# Mutating a minibinder against a Desulfitibacter SpoOB domain protein

The target is a SpoOB alpha-helical domain-containing protein from Desulfitibacter.

Target sequence: MKDDTYIEEAIRLLRLQKHDVVNYLQIVLGYIQLNKGTEAQKHIKNAMNELNLKGSLLRIVHPRLLISLMSQIDKAFRLGIPLAIECKSNLKGIDIEEDLLIDLLEKTWDELLVAQLKQPVEERHIQFKVDTDCSFRYSGTGFFNYISKEELNELNSFSFKIGYEVVCSDENLIIRNIIDRG

Starting binder: MSTEEEREEEEEERREQLAELLKLLRAFERKYEEFLDRLEDAVSSGGEIDVDWEEVDELHERIMEKAESLR

In silico complex, binder last:
């Protein structure tokens, strides 16, 4: 993705962010007007939890990687796929060709989305985690039924060029950081 | 002055521009969190809702203007 594309994507995501804020405010104020303060508090807490989940990605110190990850998350949201997101690292310690890592993560995400779309709507879900060791963990319904050994080998071969390896463990696909961070 | 040197300089400038945009995104996240905290406090206190959504909107508009300027 060229830098001009990252600027345009960031602008699009900012517009969507405003719509999300307005939507939450409208829901909360609606419950307040109905004298349902407890429901209003519940929705405020939900908004705060969602902000914390999505906002945790903002600790990533690599701007193009961050914009790409935010765009990936937006794709799943637009498809109505439930998400669980955790970001436990700012990724400061990675010494890596950023564009190559982005290509790897986007390819993996797109495969996961395709697998989710093949599942019944009520069974769709994605879990995504950036771990403290700068590894990336993916899980979702049916993912391992869809990704072939050849695709895994191709992903792993590409990953080694940039200091990562692909590991499958307990229904997770893990793009594991193998570089000694000293 | 080679074409390679010009391309590298353009890439670094874009990286710096994106880094500035990232700082703005973090500022908005903090402001939105403050907004939600105030809203929760108002609802919990049972008092009047004094929510200044315009402050959040104004910050978002400034971020959009910066992002547009980088286009």
């Amino acid at each position: 993705m060229k830098d001009d594309t990252y600027i345009e994507e960031a602008i699009r995501l900012l517009r969507l962010q405003k719509h999300d804020v307005v939507n939450y405010l409208q829901i909360v104020l609606g419950y307040i007007q109905l004298n349902k303060g407890t429901e209003a508090q519940k929705h405020i807490k939900n908004a705060m939890n969602e902000l914390n989940l999505k906002g945790s990605l903002l600790r990533i110190v690599h701007p193009r990687l961050l914009i790409s990850l935010m765009s990936q998350i937006d794709k799943a949201f637009r498809l109505g796929i439930p998400l669980a997101i955790e970001c436990k690292s700012n990724l400061k310690g990675i010494d890596i060709e950023e564009d190559l890592l982005i290509d790897l993560l986007e390819k993996t995400w797109d495969e996961l989305l395709v697998a989710q779309l093949k599942q019944p709507v009520e069974e769709r879900h994605i879990q995504f985690k950036v771990d403290t060791d700068c590894s990336f963990r993916y899980s979702g319904t049916g993912f391992f039924n869809y990704i072939s050994k050849e695709e895994l080998n191709e992903l792993n071969s590409f990953s080694f060029k940039i200091g990562y390896e692909v590991v499958c463990s307990d229904e997770n696909l893990i793009i594991r950081n193998i570089i000694d961070r000293g | 002055m080679s074409t390679e040197e010009e391309r590298e300089e353009e890439e670094e400038e874009r990286r710096e521009q994106l880094a500035e945009l990232l700082k703005l995104l973090r500022a908005f996240e903090r402001k939105y969190e403050e907004f939600l905290d105030r809203l929760e406090d108002a609802v919990s206190s049972g008092g009047e809702i004094d929510v200044d959504w315009e402050e959040v909107d104004e910050l978002h508009e400034r971020i959009m203007e910066k992002a547009e300027s980088l286009r």

Every structure and effect described here is a computed prediction, and none comes from a binding measurement.

## Trp53His

Q: Trp53, on the binder's second helix, lies against target Lys18, Val21, Val22 and Leu25. How does histidine fare there?

A: It is predicted to be strongly deleterious, so the starting design remains the baseline. No reliable binding mode emerges. A smaller, more polar ring probably cannot cover this broad, largely nonpolar patch.

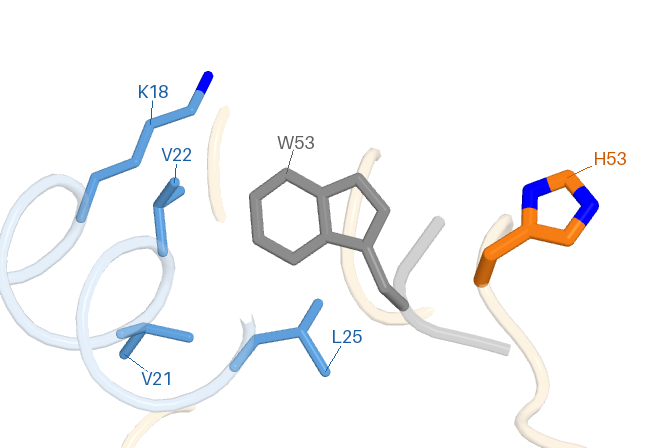
Trp53His, laid onto the earlier design's pose, with the old side chain gray, the new one orange and target Lys18, Val21, Val22 and Leu25 blue. Here and below, any dashes link polar atoms that lie close in one sampled model; the description keeps to bonds found in a majority of the models.

## Asp37Asn

Q: Asp37, on the binder's first helix, only grazes target Met48. What follows from replacing it with asparagine?

A: Computed binding goes up, and this candidate becomes the baseline. Asn37 touches Met48 just as lightly, so the contacts do not explain the gain. Removing a charge beside a nonpolar surface may help.

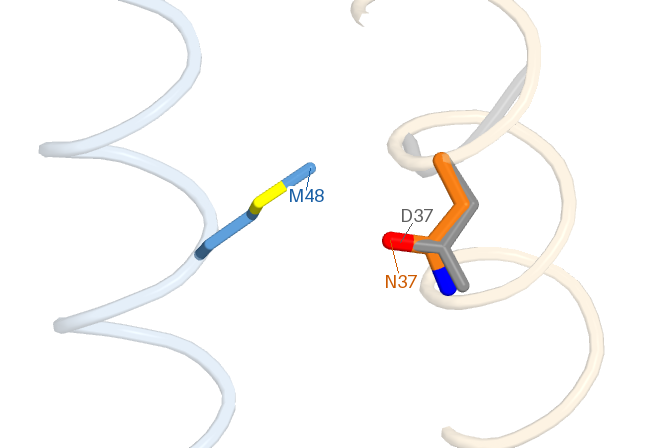
Asp37Asn beside target Met48.

## Leu36Ser

Q: Binder Leu36, in the first helix, rests on target Ala47 and Met48. What does serine do here?

A: The result is a large predicted loss, and the baseline stands. The binder can no longer be placed with confidence. Short, polar serine likely leaves a gap where leucine buried nonpolar surface.

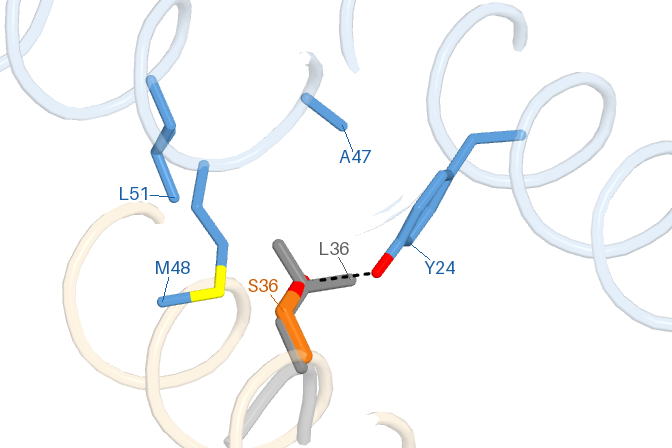
Leu36Ser with target Tyr24, Ala47, Met48 and Leu51.

## Leu39Val

Q: One turn along, binder Leu39 meets target Val28 and Ile44. How does valine compare?

A: The calculation strongly disfavors it, and it is discarded. The model finds no dependable pose. Valine is also hydrophobic, but it is shorter and branches near the backbone, so reach and shape probably matter here.

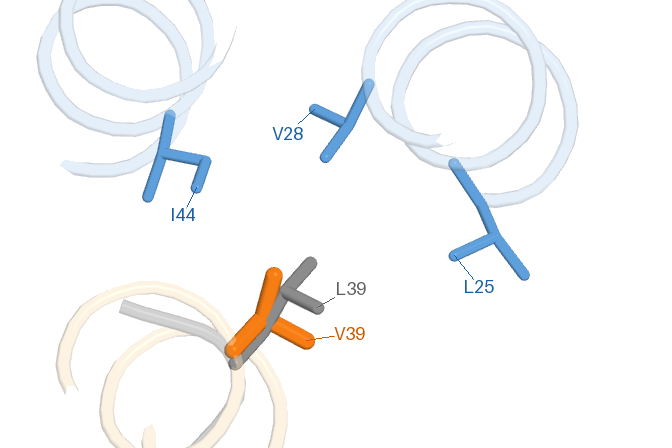
Leu39Val with target Leu25, Val28 and Ile44.

## Phe28Leu

Q: Phe28, in the binder's first helix, leans on target Gln17. What is the effect of leucine?

A: Computed binding goes down, leaving the baseline unchanged. Leu28 only brushes target Leu14 and Gln17. Binder Leu22 and Tyr32 pick up target Ile67 and Gln17, respectively, while binder Val43 loses target Gly37. Leucine's forked end may fit this spot poorly.

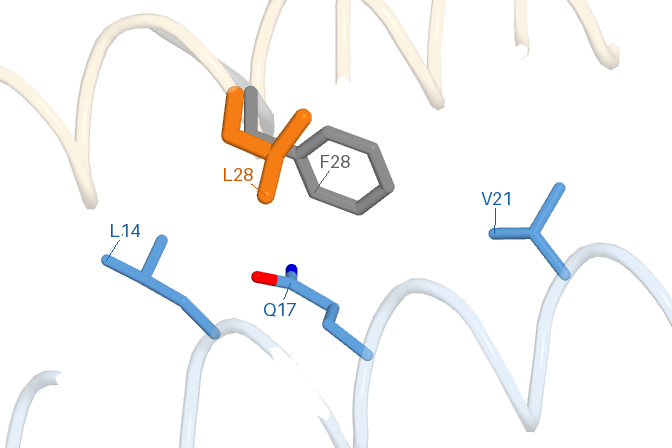
Phe28Leu with target Leu14, Gln17 and Val21.

## Ser44Gln

Q: Ser44, near the end of the binder's first helix, hydrogen-bonds to target Gln41. What happens with glutamine?

A: The mutation is predicted to be harmful and is dropped. The hydrogen bond gives way to a glancing contact with Gln41. The longer side chain probably puts its polar group beyond the useful position.

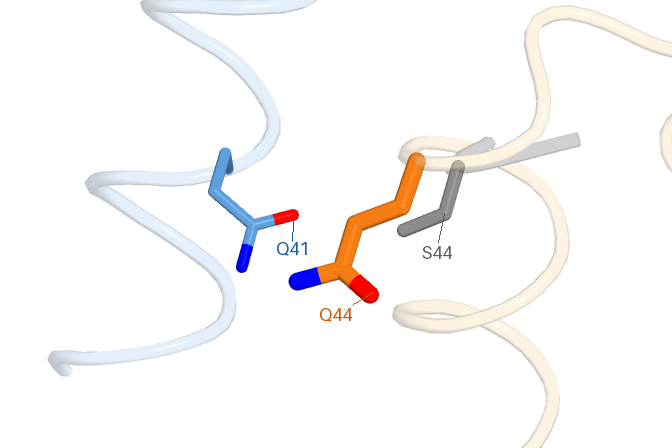
Ser44Gln beside target Gln41.

## Leu22Tyr

Q: Binder Leu22, in the first helix, sits against target Pro63 and Leu66. How does tyrosine perform?

A: It brings a large predicted loss and is not kept. The complex has no trustworthy arrangement. A rigid ring with a hydroxyl may be too bulky and polar for this nonpolar niche.

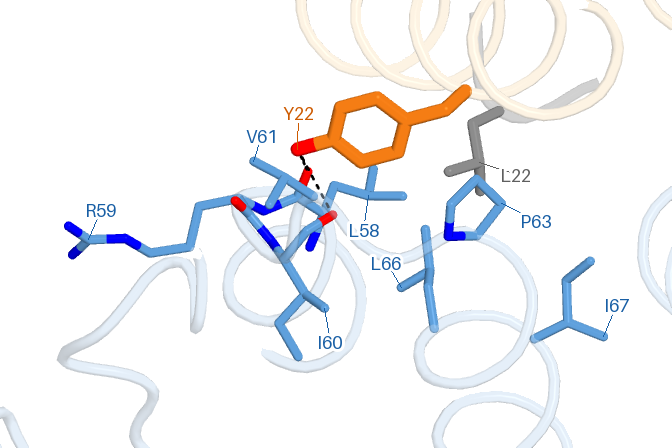
Leu22Tyr with target Leu58, Arg59, Ile60, Val61, Pro63, Leu66 and Ile67.

## Leu21Arg

Q: Neighboring binder Leu21 makes only faint contact with target Ile7 and Ala10. What does arginine change?

A: Computed binding falls sharply, so leucine stays. The binder's position becomes uncertain. Even a lightly touching residue can face a nonpolar surface, where a long, charged side chain is probably costly to bury.

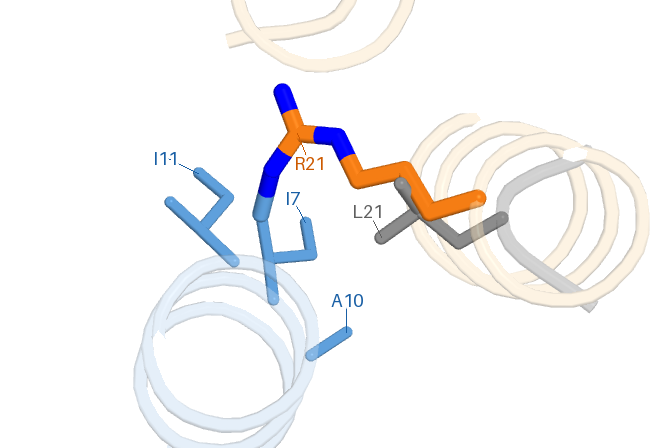
Leu21Arg with target Ile7, Ala10 and Ile11.

## Val43Ala

Q: Val43, late in the binder's first helix, nestles among target Ile32, Gly37, Gln41 and Ile44. What is predicted for alanine?

A: It is disfavored, and the baseline holds. Ala43 retains only Ile32, suggesting that a methyl group underfills the site. Far away, binder Arg14 gains contact with target Ile7, and binder Arg15 approaches the like-charged target Arg64.

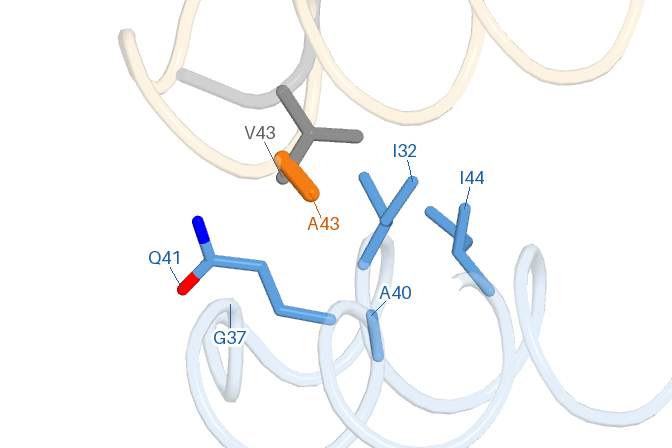
Val43Ala with target Ile32, Gly37, Ala40, Gln41 and Ile44.

## Lys23Arg, Leu39Val and Asp57Glu

Q: In the binder's first helix, Lys23 has no consistent target partner and Leu39 contacts target Val28 and Ile44. Second-helix Asp57 forms a salt bridge with target Lys18. How do arginine, valine and glutamate, respectively, fare together?

A: The combination is predicted to be very harmful and is set aside. No credible pose is found. Leu39Val did the same alone and could account for this, so little is learned about the other mutations.

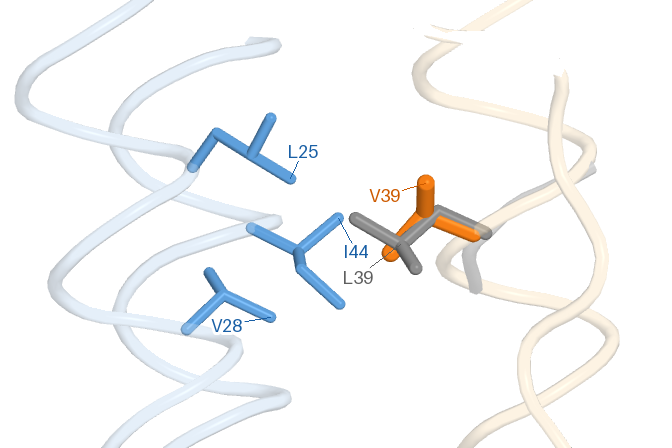
Leu39Val with target Leu25, Val28 and Ile44.

## Arg14Asp

Q: Arg14, in the binder's first helix, touches target Asp3 and forms a salt bridge with target Asp4. What does reversing its charge do?

A: The candidate shows a predicted loss and is not adopted. Asp14 merely skims target Ile7, and binder Trp53 loses target Val21. The acidic start of the target likely prefers a positive partner.

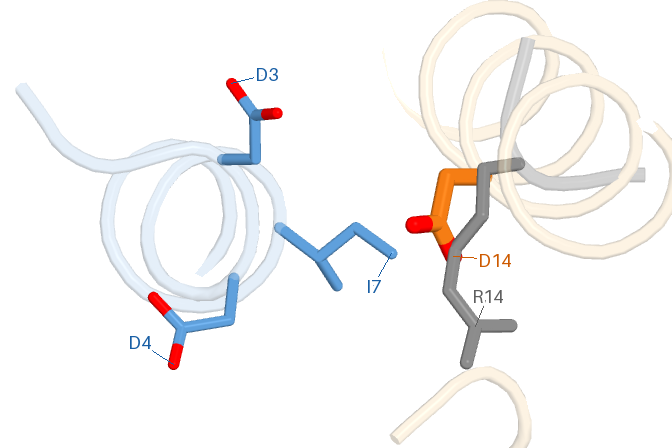
Arg14Asp with target Asp3, Asp4 and Ile7.

## Gln17Tyr

Q: Binder Gln17, in the first helix, makes no lasting target contact. What comes of tyrosine here?

A: It is predicted to be deleterious, so the baseline is retained. Tyr17 just reaches target Ile7. Binder Leu22 gains target Ile67, while binder Trp53 loses target Val22. These small shifts offer no clear explanation.

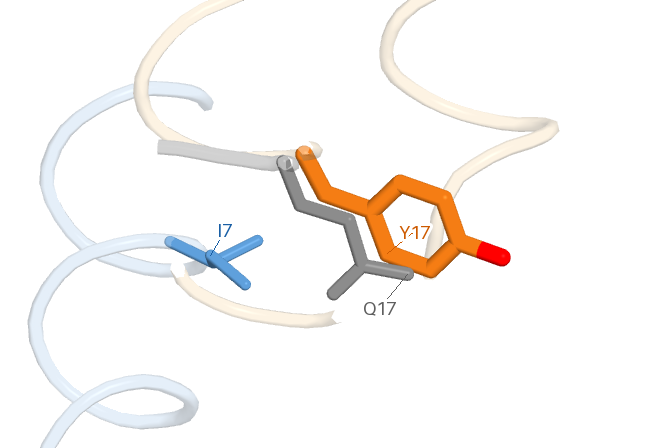
Gln17Tyr beside target Ile7.

## Glu11Asn, Leu18Arg and His60Gln

Q: On the binder's first helix, Glu11 has no regular partner and Leu18 contacts target Ile7 and Pro63. Second-helix His60 rests on target Lys18 and hydrogen-bonds to the backbone of target Leu14. What do asparagine, arginine and glutamine, respectively, do together?

A: Computed binding drops, and none is carried forward. The binder adopts a different pose: Arg18 meets target Ile32 and hydrogen-bonds to target Asn35, Gln60 lies on target Met48, and Asn11 remains unengaged. Charge at the formerly nonpolar position 18 could drive the move, but no mutation is isolated.

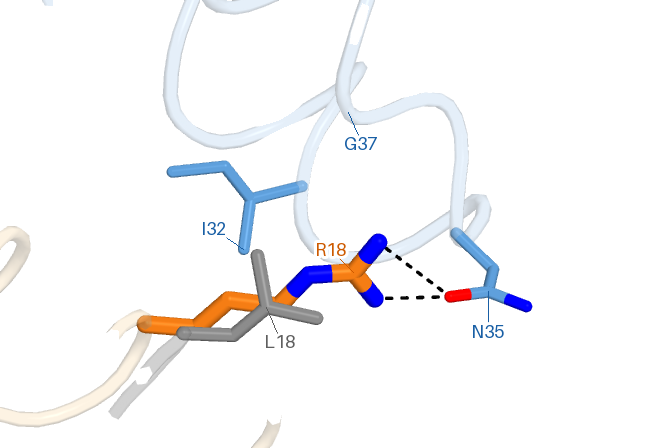
Leu18Arg, with the old binder laid onto the new pose, near target Ile32, Asn35 and Gly37.

## Arg14Tyr, Leu36Phe and Trp53Phe

Q: Binder Arg14 engages target Asp3 and Asp4, binder Leu36 covers target Ala47 and Met48, and binder Trp53 covers target Val21, Val22 and Leu25. What if the first becomes tyrosine and the others phenylalanine?

A: This candidate is heavily disfavored by the calculation and is discarded. Its placement on the target is unresolved. Lost charge pairing, crowding at 36 or reduced coverage at 53 could each contribute.

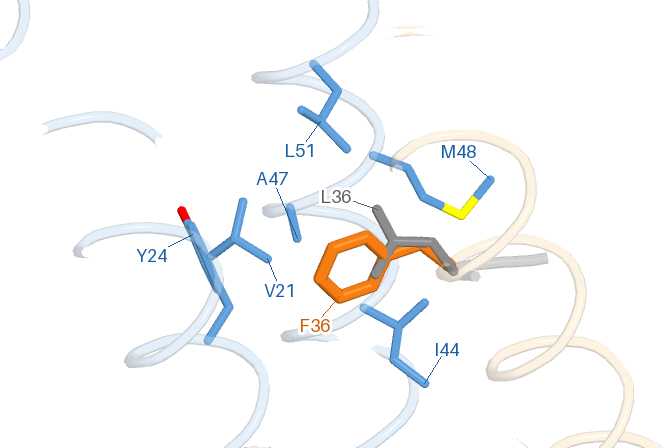
Leu36Phe with target Val21, Tyr24, Ile44, Ala47, Met48 and Leu51.

## Met64Gly

Q: Met64, in the binder's second helix, lies across target Leu14 and Arg15. What is the outcome with glycine?

A: Computed binding goes far down, and the baseline is unchanged. Gly64 holds no stable contact. Binder Trp53 also loses target Val21 and Val22, and the bridge from binder Asp57 to target Lys18 disappears, although binder Arg14 and Leu25 gain target Ile7 and Leu58, respectively. Glycine removes nonpolar bulk and may loosen the helix.

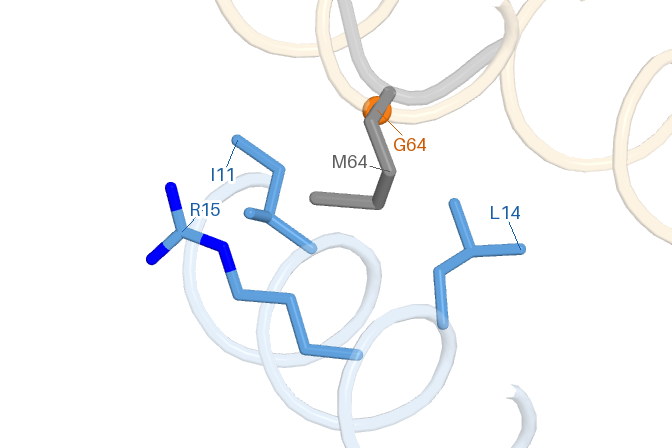
Met64Gly with target Ile11, Leu14 and Arg15.

## Met64Ile

Q: What if the same binder methionine, against target Leu14 and Arg15, becomes isoleucine?

A: The mutation is predicted to be beneficial and joins Asp37Asn in the baseline. Ile64 touches both residues only lightly, and binder Trp53 loses target Val22. However, binder His60 gains a hydrogen bond to target Gln17, and binder Glu68 settles against target Ile11. A compact hydrophobic side chain may seat the helix better while keeping bulk that glycine lacks.

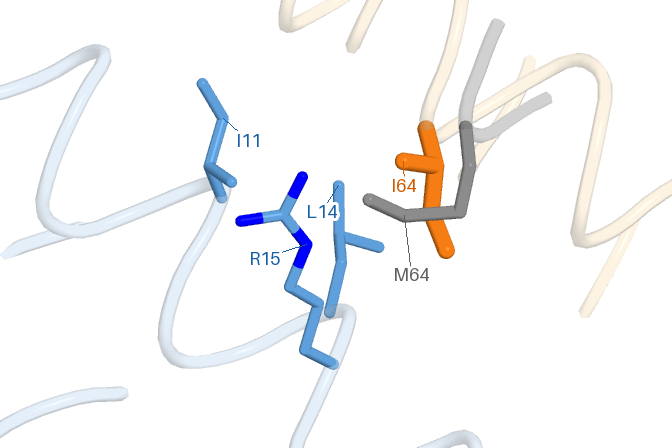
Met64Ile with target Ile11, Leu14 and Arg15.

## Gln17Gly, Glu29His and Glu68Val

Q: In the binder's first helix, Gln17 lacks a steady partner and Glu29 lies on target Leu51 and Leu58. Second-helix Glu68 touches target Ile11 and forms a salt bridge with target Arg15. How do glycine, histidine and valine, respectively, fare together?

A: They yield a predicted gain, and all enter the baseline. Gly17 stays unengaged, His29 keeps both leucines, and Val68 keeps Ile11 without the salt bridge. Binder Arg14 regains its bridge to target Asp4. Removing acidic groups from nonpolar surfaces may help, but no single mutation can be credited.

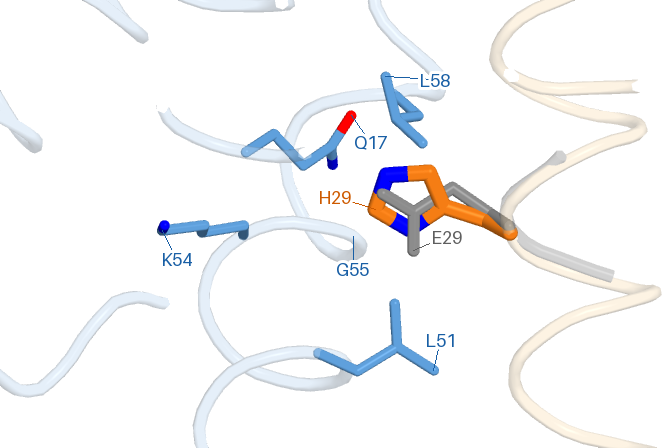
Glu29His with target Gln17, Leu51, Lys54, Gly55 and Leu58.

## Phe28Met

Q: Binder Phe28 still rests on target Gln17. What does methionine do in its place?

A: The calculation favors it, and it is kept. Met28 lies against target Leu14. Binder Leu21 now presses on target Ile7 and Ala10, and binder Leu18 on target Arg64. Binder Arg14, Val43 and His60 lose their links to target Asp4, Gly37 and Gln17, respectively. An unbranched, flexible chain may fit where leucine did not, though leucine was tried on an earlier baseline.

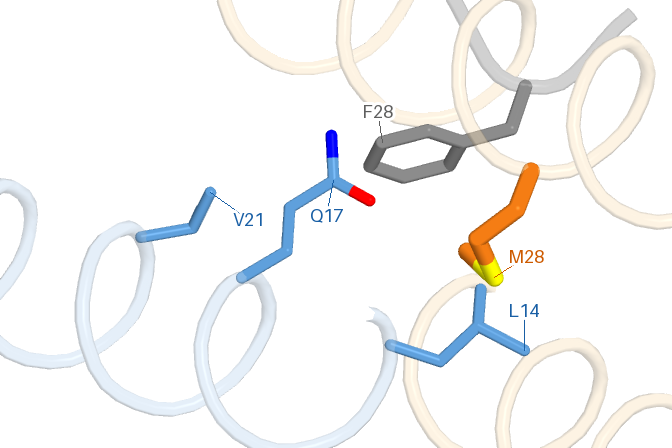
Phe28Met with target Leu14, Gln17 and Val21.

## The resulting design

The best design carries Gln17Gly, Phe28Met, Glu29His, Asp37Asn, Met64Ile and Glu68Val. Its predicted binding is far better than the starting design's, and its interface is modelled with confidence.

Final binder: MSTEEEREEEEEERREGLAELLKLLRAMHRKYEEFLNRLEDAVSSGGEIDVDWEEVDELHERIIEKAVSLR

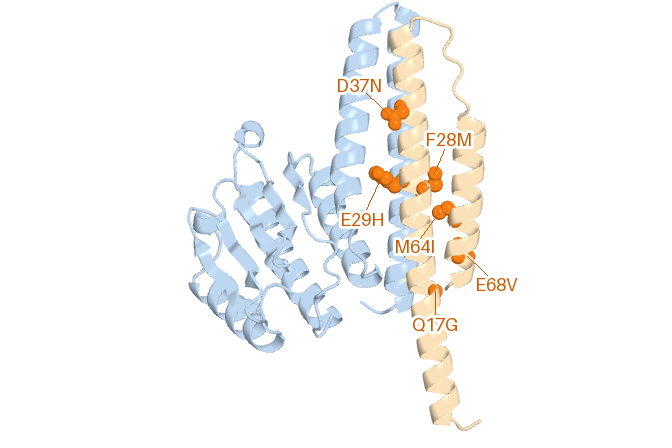
The whole final complex, with the target pale blue, the binder pale orange and the side chains that differ from the start as orange spheres.

## What this target wants from a binder

The predictions favor a long, closely fitted nonpolar face. On the binder's first helix, that means leucines at 21 (against target Ile7 and Ala10), 22 (Pro63), 36 (Ala47 and Met48) and 39 (Val28 and Ile44), plus valine at 43 (Ile32 and Ile44). On the second helix, they favor tryptophan at 53, over target Lys18, Val21, Val22 and Leu25. Around target Leu14, methionine is preferred at binder position 28 and isoleucine at 64.

Among polar residues, the calculation favors binder Arg14 near target Asp3 and Asp4, a short hydrogen-bonding serine at 44 for target Gln41, and neutral asparagine at 37. Binder Arg26 bonds to the backbone of target Leu58 and Ile60, and binder Asp57 and Glu61 pair with target Lys18, though none was tested alone. Binder Gly17, His29 and Val68 are supported only as a group.

The predictions argue against shrinking binder residues 36, 39, 43 or 53, against glycine at 64 and leucine at 28, and against tyrosine at 17 or 22, arginine at 21, aspartate at 14 and glutamine at 44.